A phenylalanine on one of the target's helices, directly after a proline, offered the binder a broad aromatic surface. Near it lay a second phenylalanine, a glutamate, and a neighbouring methionine and tyrosine. The target was a DUF1858 domain-containing protein, and the binder was a helical miniprotein of 89 residues.

Target sequence: MPKITKDTTLAEILKYSEAEKILAKYNLPCLGCPFAKFEMENLKIGEVCKMYNIDLKNLLKELNKIYSK

Starting binder sequence: SLSEEFRIKMIELYFKLYLSMEEPDSEAIMREAAMRLALYAEGDERLIERAMREARRRLSREQKRVWREHGGRFLRFIREELEEYRRRQ

The predicted pose of the binder on its target:
């Protein structure tokens, strides 16, 4: 599994079901809202974190810890 | 913070996405779109006006119809979301 970086899209991260719980823990935007599909497919996690002032470093650490095998 | 050029591009993008939605008369959809415009504008109504003016030069026939029919109400939601953004600052 490739390492998750600031340039990884939300869609790639959300292929892994445990990722949703981690993203929700960091208060990422509503995944069920009318623009969610576009945002998941086109926005990178780094862009989302910068926009919503989310702790990118810790988020990436948690995501990569779960998927490092 | 994000560059002005990037913010204008995102405002144009969400504006055009709204005009392409299946239910452009939905208040929920209008508000979600308006919130994103206000967020990328960082509360600056003039940036939204500029971005929308540029986007309107290249709208499809269907997008133009949606703007004519629903644009007045959408502008009200934009004003509300701008006020909400500024209040939270």
């Amino acid at each position: 599994m490739p390492k998750i970086t600031k340039d990884t899209t939300l869609a790639e991260i959300l292929k892994y079901s445990e990722a949703e719980k981690i993203l929700a823990k960091y208060n990422l935007p509503c995944l069920g809202c009318p623009f969610a599909k576009f945002e998941m497919e086109n926005l990178k996690i780094g862009e989302v974190c910068k926009m919503y002032n989310i702790d990118l470093k810790n988020l990436l650490k948690e995501l990569n810890k779960i998927y490092s095998k | 913070s994000l560059s002005e050029e990037f913010r204008i591009k995102m405002i144009e993008l969400y504006f055009k996405l709204y005009l392409s939605m299946e239910e452009p008369d939905s208040e929920a959809i209008m508000r979600e779109a308006a919130m994103r415009l206000a967020l990328y504008a960082e509360g600056d109504e003039r940036l939204i006006e500029r971005a929308m003016r540029e986007a309107r030069r290249r709208l499809s026939r269907e997008q133009k119809r949606v703007w004519r029919e629903h644009g007045g109400r959408f502008l009200r939601f934009i004003r509300e979301e701008l006020e909400e953004y500024r209040r939270r600052q």

All structures were predictions, and every effect on binding was computed from them rather than measured.

In the starting model, the binder's first helix laid Leu13, Tyr14 and Leu17 against target Phe38, with the last two also reaching Phe35. Its second helix covered target Pro34 and Phe35 and extended to Met51 and Tyr52. Binder Tyr14 formed a hydrogen bond, and Arg36 a salt bridge, with target Glu39. Every substitution below was made in the binder and compared with the best design so far, initially this one.

Trial 1 changed Leu2 to Trp, Tyr14 to Trp and Glu32 to Ser. Predicted affinity fell. The variant could not be placed reliably on the target, so its contacts were unknown. Tryptophan lacks the hydroxyl that Tyr14 offered target Glu39, one possible cost among these changes.

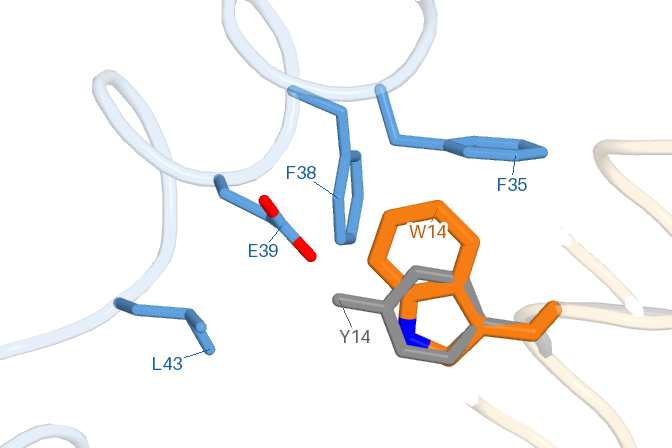
Tyr14 to Trp, overlaid on the earlier pose near target Phe35, Phe38 and Glu39, with the old side chain gray, the new one orange and target residues blue. Here and below, any dashes link polar atoms that lie close in one sampled model; some don't hold up in repeat predictions, and the text doesn't count them.

Trial 2 paired Met21 to Pro with Arg36 to Tyr, and was predicted to impair binding. No dependable pose emerged. Tyrosine could not reproduce the salt bridge to target Glu39, and proline may have constrained a loop that only grazed target Pro34 and Phe35.

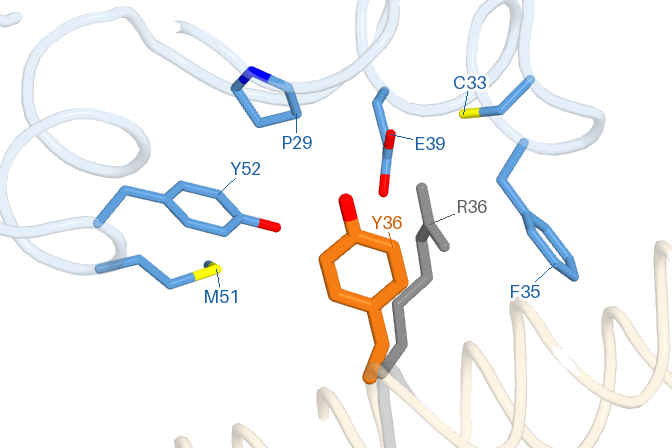
Arg36 to Tyr, overlaid on the earlier pose near target Phe35 and Glu39.

In trial 3, Leu17 to Lys and Arg36 to Lys left predicted affinity about the same. Lysine kept the positive charge at position 36 but put a charge where Leu17 had met both target phenylalanines. With the pose uncertain, this was weak evidence of tolerance, and the variant was not kept.

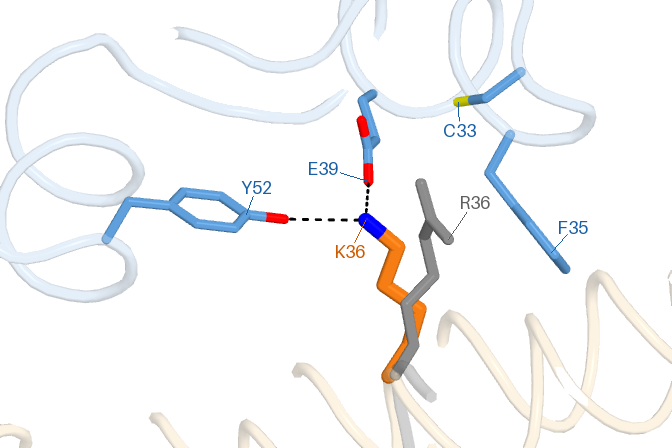
Arg36 to Lys, with target Phe35 and Glu39.

Trial 4, Met10 to Tyr with Glu32 to Phe, gave what was expected to be a weaker binder. The old residues had brushed target Leu43 and rested on Pro34 and Phe35, respectively. Aromatic rings might seem suited to such nonpolar neighbours, but no reliable pose showed them fitting.

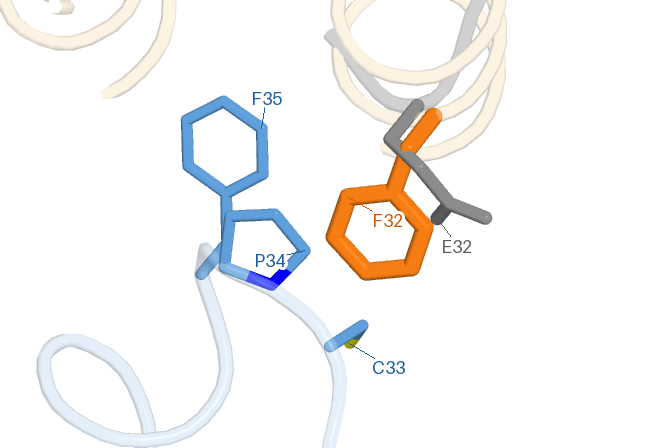
Glu32 to Phe, with target Pro34 and Phe35.

Trial 5 combined Tyr14 to Leu, Pro24 to Ala and Asp25 to Glu, and was predicted to be harmless, though no help. The two loop residues had made no steady target contact. Leucine could not hydrogen-bond to target Glu39, hinting that this bond was dispensable, although the pose was doubtful.

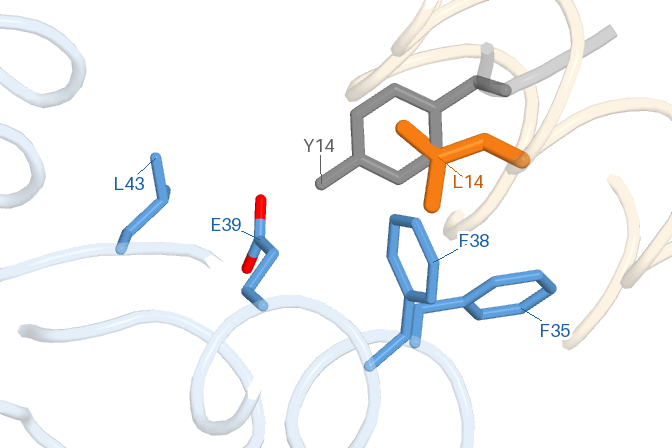
Tyr14 to Leu, with target Phe35, Phe38 and Glu39.

Leu2 to Ala and Ile29 to Thr, in trial 6, made little difference to predicted binding. Both shrank side chains that had touched the target, at Lys50 and Pro34 respectively. Whether those contacts survived was unresolved.

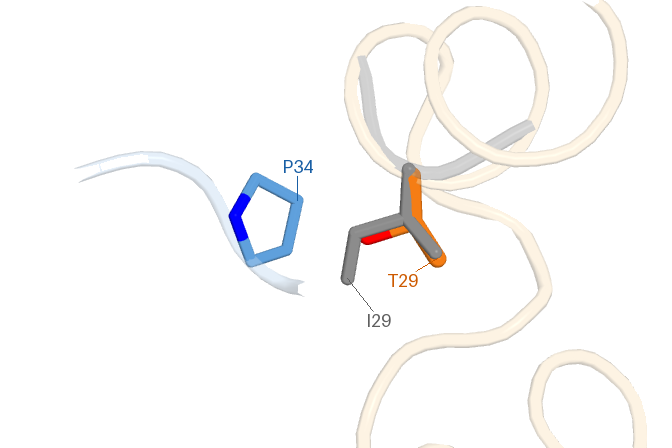
Ile29 to Thr, overlaid on the earlier pose beside target Pro34.

Trial 7 introduced Leu2 to Met, Tyr14 to Glu and Arg36 to Val, which together were predicted to destabilize the complex. No trustworthy pose was found. Removing a positive charge and adding a negative one near target Glu39 plausibly turned attraction into repulsion.

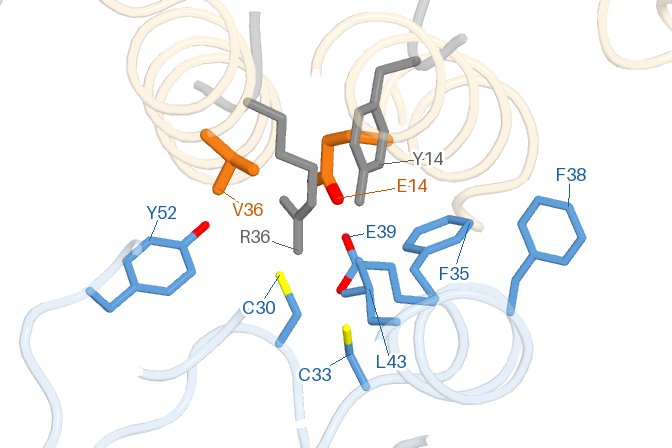
Tyr14 to Glu and Arg36 to Val, with target Phe35, Phe38 and Glu39.

In trial 8, Arg46 to Glu and Gly72 to Glu had no clear predicted effect. These positions, in the third and fourth helices, had made no steady contact with the target, and the variant's placement was uncertain.

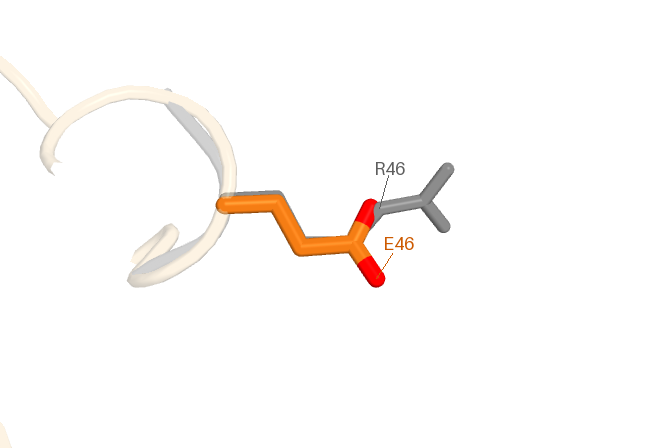
Arg46 to Glu, overlaid on the earlier pose, with no target residue close enough to draw.

Trial 9 changed Tyr18 to Phe, Glu32 to Met and Arg36 to Trp, and predicted affinity fell. All three positions had bordered target Phe35, Tyr18 only lightly, and the new arrangement was unresolved. Every variant with an uncharged residue 36 had now fared worse, suggesting that the salt bridge mattered, though none tested it alone.

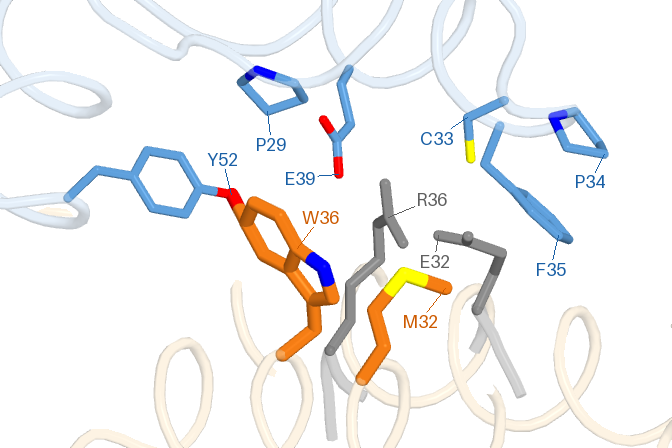
Arg36 to Trp and Glu32 to Met, with target Pro34, Phe35 and Glu39.

Trial 10, Ala38 to Val with Arg65 to Lys, was predicted to be neutral. These were modest changes at positions without steady target contacts, and they yielded no reliable pose.

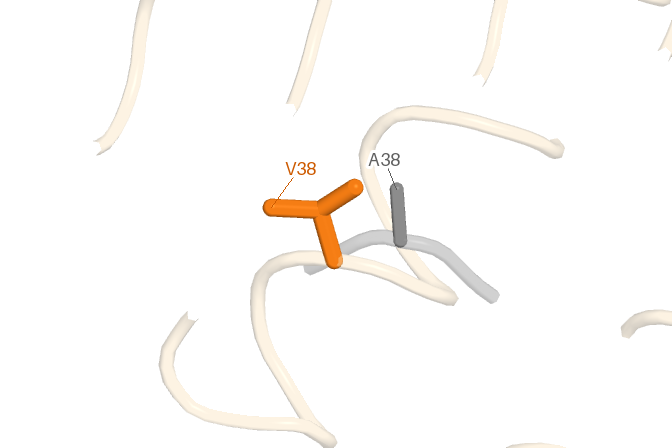
Ala38 to Val, with no target residue close enough to draw.

With Leu17 to Phe and Leu39 to Tyr, trial 11 left predicted binding essentially unchanged. The leucines had lain against the target's two phenylalanines and against its Met51 and Tyr52, respectively. The larger rings could not be placed with confidence, and the starting sequence remained the best design so far.

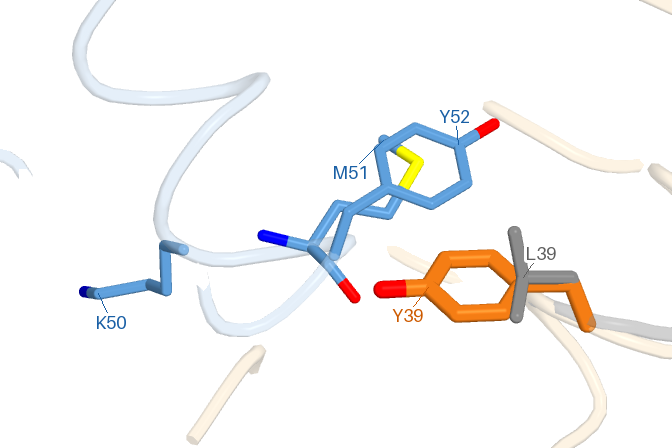
Leu39 to Tyr, overlaid on the earlier pose near target Met51 and Tyr52.

Trial 12 changed Leu13 to Arg and Tyr14 to Met. Predicted affinity rose sharply. Arg13 still lay against target Phe38 and added a hydrogen bond to Asn42, showing how arginine can pack with its stem while bonding with its tip. Met14 gave up target Glu39 but kept both phenylalanines. Binder Phe6 and Met10 gained packing on target Leu43, and Met10 on Phe38, while Ile29 left target Pro34. The first helix may have settled more favourably, though neither substitution could take sole credit. Both were carried forward.

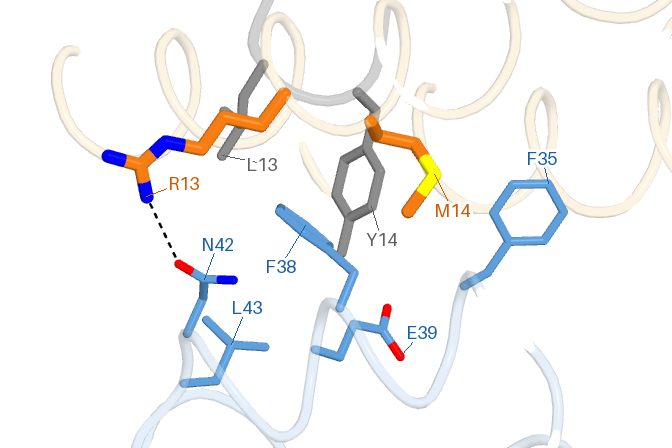
Tyr14 to Met and Leu13 to Arg, with target Phe35, Phe38 and Asn42.

Trial 13 made Ser1 to Glu, Phe6 to Leu and Tyr40 to Lys, and was expected to give a far weaker binder. Its pose was unreliable. Ser1 had hardly met the target, but Phe6 had covered target Leu43 and Glu47, and Tyr40 had touched Met51 and hydrogen-bonded to Glu39. Losing these rings was a likely cause, despite lysine's favourable charge.

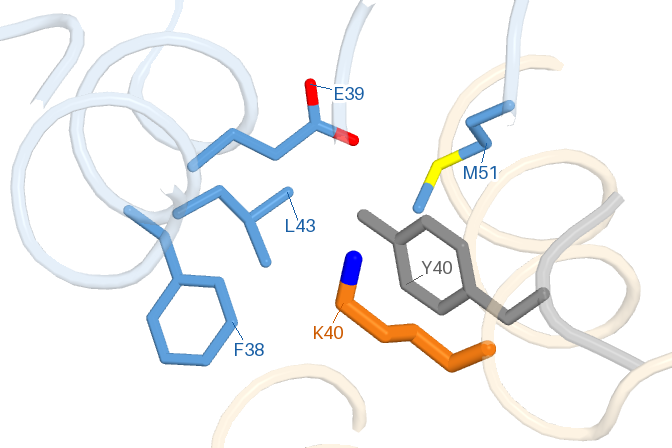
Tyr40 to Lys, with target Phe38, Glu39 and Met51.

In trial 14, Glu32 to Arg and Leu39 to Ala were predicted to improve binding. Arg32 stayed on target Phe35, while Ala39 kept Tyr52 but lost Met51. Binder Met10 picked up target Met51 and Leu2 met Lys50, although Tyr40 lost its packing on Glu39. A smaller residue 39 may have let the surfaces approach, or arginine may have better suited the aromatic ring and nearby acid. This became the best design so far.

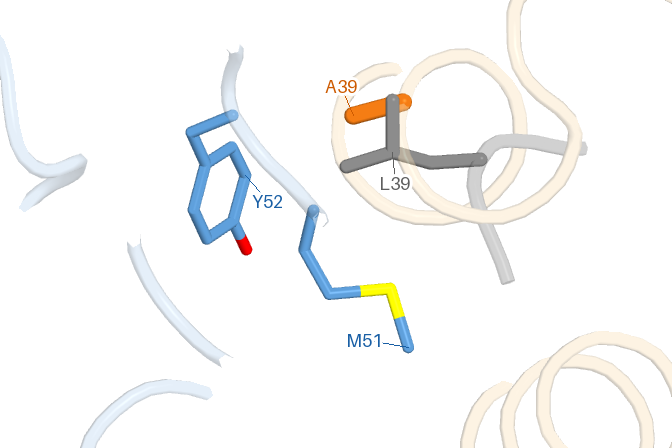
Leu39 to Ala, with target Met51 and Tyr52.

Trial 15 combined Met10 to Leu, Glu42 to Tyr and Arg73 to Glu, and was predicted to stabilize the complex. Leu10 preserved contacts with target Phe38, Leu43 and Met51, and position 73 still made no steady contact. Tyr42 reached from its loop onto target Lys50 and Met51, which the glutamate had not engaged, making it the likeliest contributor. Binder Met35 also gained target Tyr52, Arg36 packed against Glu39, and Ala39 took up Met51 as Phe6 left it. All three substitutions were kept.

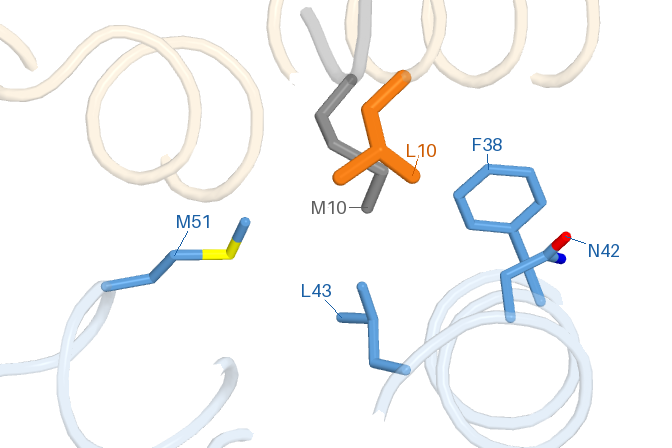
Met10 to Leu, with target Phe38, Leu43 and Met51.

Trial 16, Leu17 to Phe with Tyr40 to Met, was predicted to be very harmful. Phe17 kept target Phe35 but traded Phe38 for Pro34. Met40 held only target Phe38, losing Met51 and the hydrogen bond to Glu39, while Leu10 gained Asn42. Since Phe17 had appeared in a neutral variant, albeit a poorly defined one, losing Tyr40 was the stronger suspect.

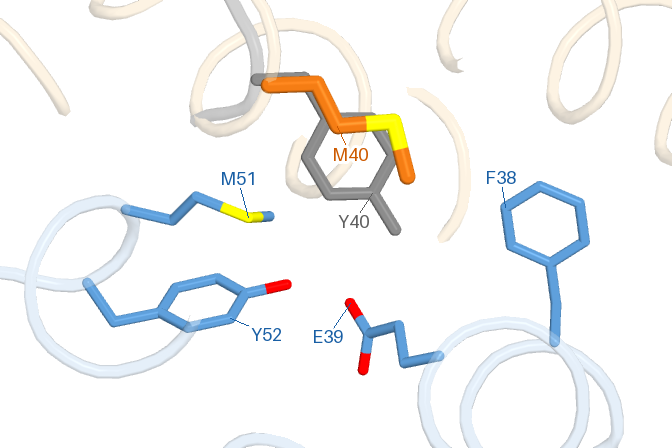
Tyr40 to Met, with target Phe38, Glu39 and Met51.

Trial 17 changed Met14 to Trp and Leu17 to Ile, and predicted affinity fell steeply. Both old side chains had fitted against target Phe35 and Phe38. A bulky ring and a branch close to the backbone may have spoiled that fit, but no reliable pose was available to confirm it.

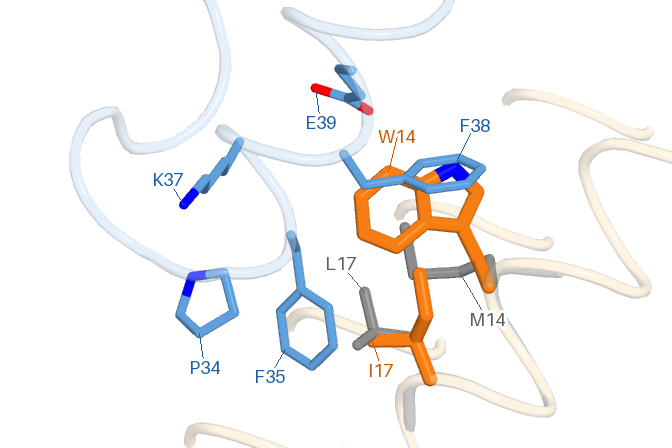
Met14 to Trp and Leu17 to Ile, overlaid on the earlier pose near target Phe35 and Phe38.

In trial 18, Ala39 to Leu and Tyr42 to Glu restored two starting residues and were predicted to impair binding severely. Leu39 touched target Met51 and Tyr52 as alanine had, but Glu42 lost hold of Lys50 and Met51. Binder Met35 also left target Pro29 and Tyr52, and Arg36 lost a hydrogen bond to the backbone of target Cys30. Leucine may have propped the helix away while the loop lost its anchor; the two effects were not separated.

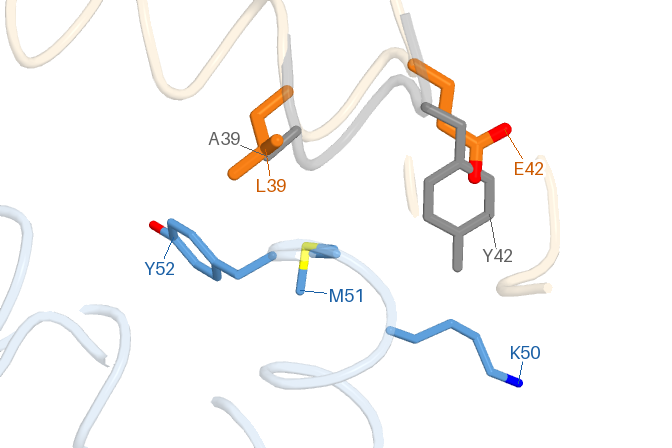
Ala39 to Leu and Tyr42 to Glu, with target Lys50, Met51 and Tyr52.

Trial 19, Leu2 to Val with Leu10 to Met, left predicted affinity about level and was not adopted. Val2 kept target Glu47 and exchanged Met51 for Lys50. Met10 kept target Phe38 and Leu43 and exchanged Met51 for Asn42. Both positions apparently accepted more than one aliphatic shape.

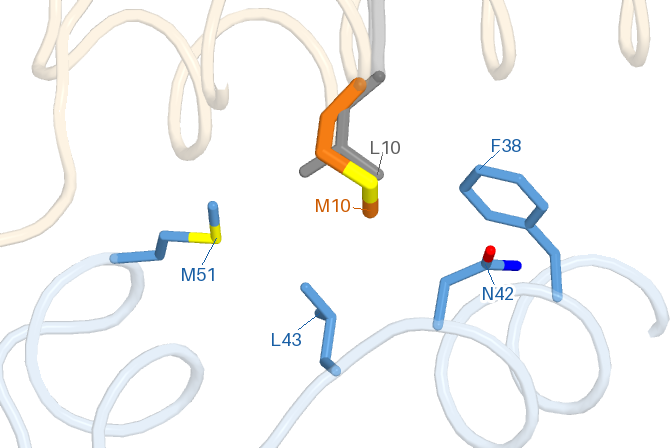
Leu10 to Met, with target Phe38, Asn42 and Leu43.

The best design overall came from trial 15 and carried Leu10, Arg13, Met14, Arg32, Ala39, Tyr42 and Glu73. It had a confidently modelled interface and was expected to be a much stronger binder than the start.

Final binder sequence: SLSEEFRIKLIERMFKLYLSMEEPDSEAIMRRAAMRLAAYAYGDERLIERAMREARRRLSREQKRVWREHGGEFLRFIREELEEYRRRQ

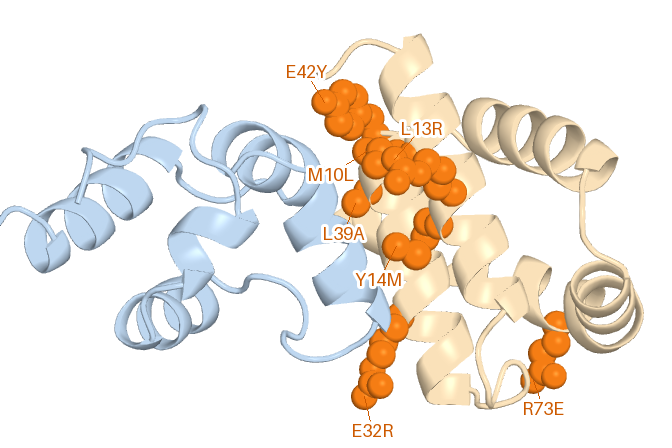
The final complex, with the target pale blue, the binder pale orange and side chains differing from the start as orange spheres.

The predictions favoured covering target Phe35, Phe38 and Leu43 with nonpolar binder side chains: phenylalanine at 6, leucine or methionine at 10, methionine at 14 and leucine at 17. Around that patch they favoured residues that both packed and bonded, namely binder Arg13 toward target Asn42, and Arg36 and Tyr40 toward target Glu39, with Arg32 alongside target Phe35. At target Lys50, Met51 and Tyr52, they preferred a small binder residue at 39 together with tyrosine at 42.

The changes to avoid, on these predictions, were replacing binder Tyr40, removing the positive charge at 36, putting tryptophan or glutamate at 14, and returning to leucine at 39 with glutamate at 42. Because substitutions were always tried in groups, these preferences were better supported in combination than for any single position.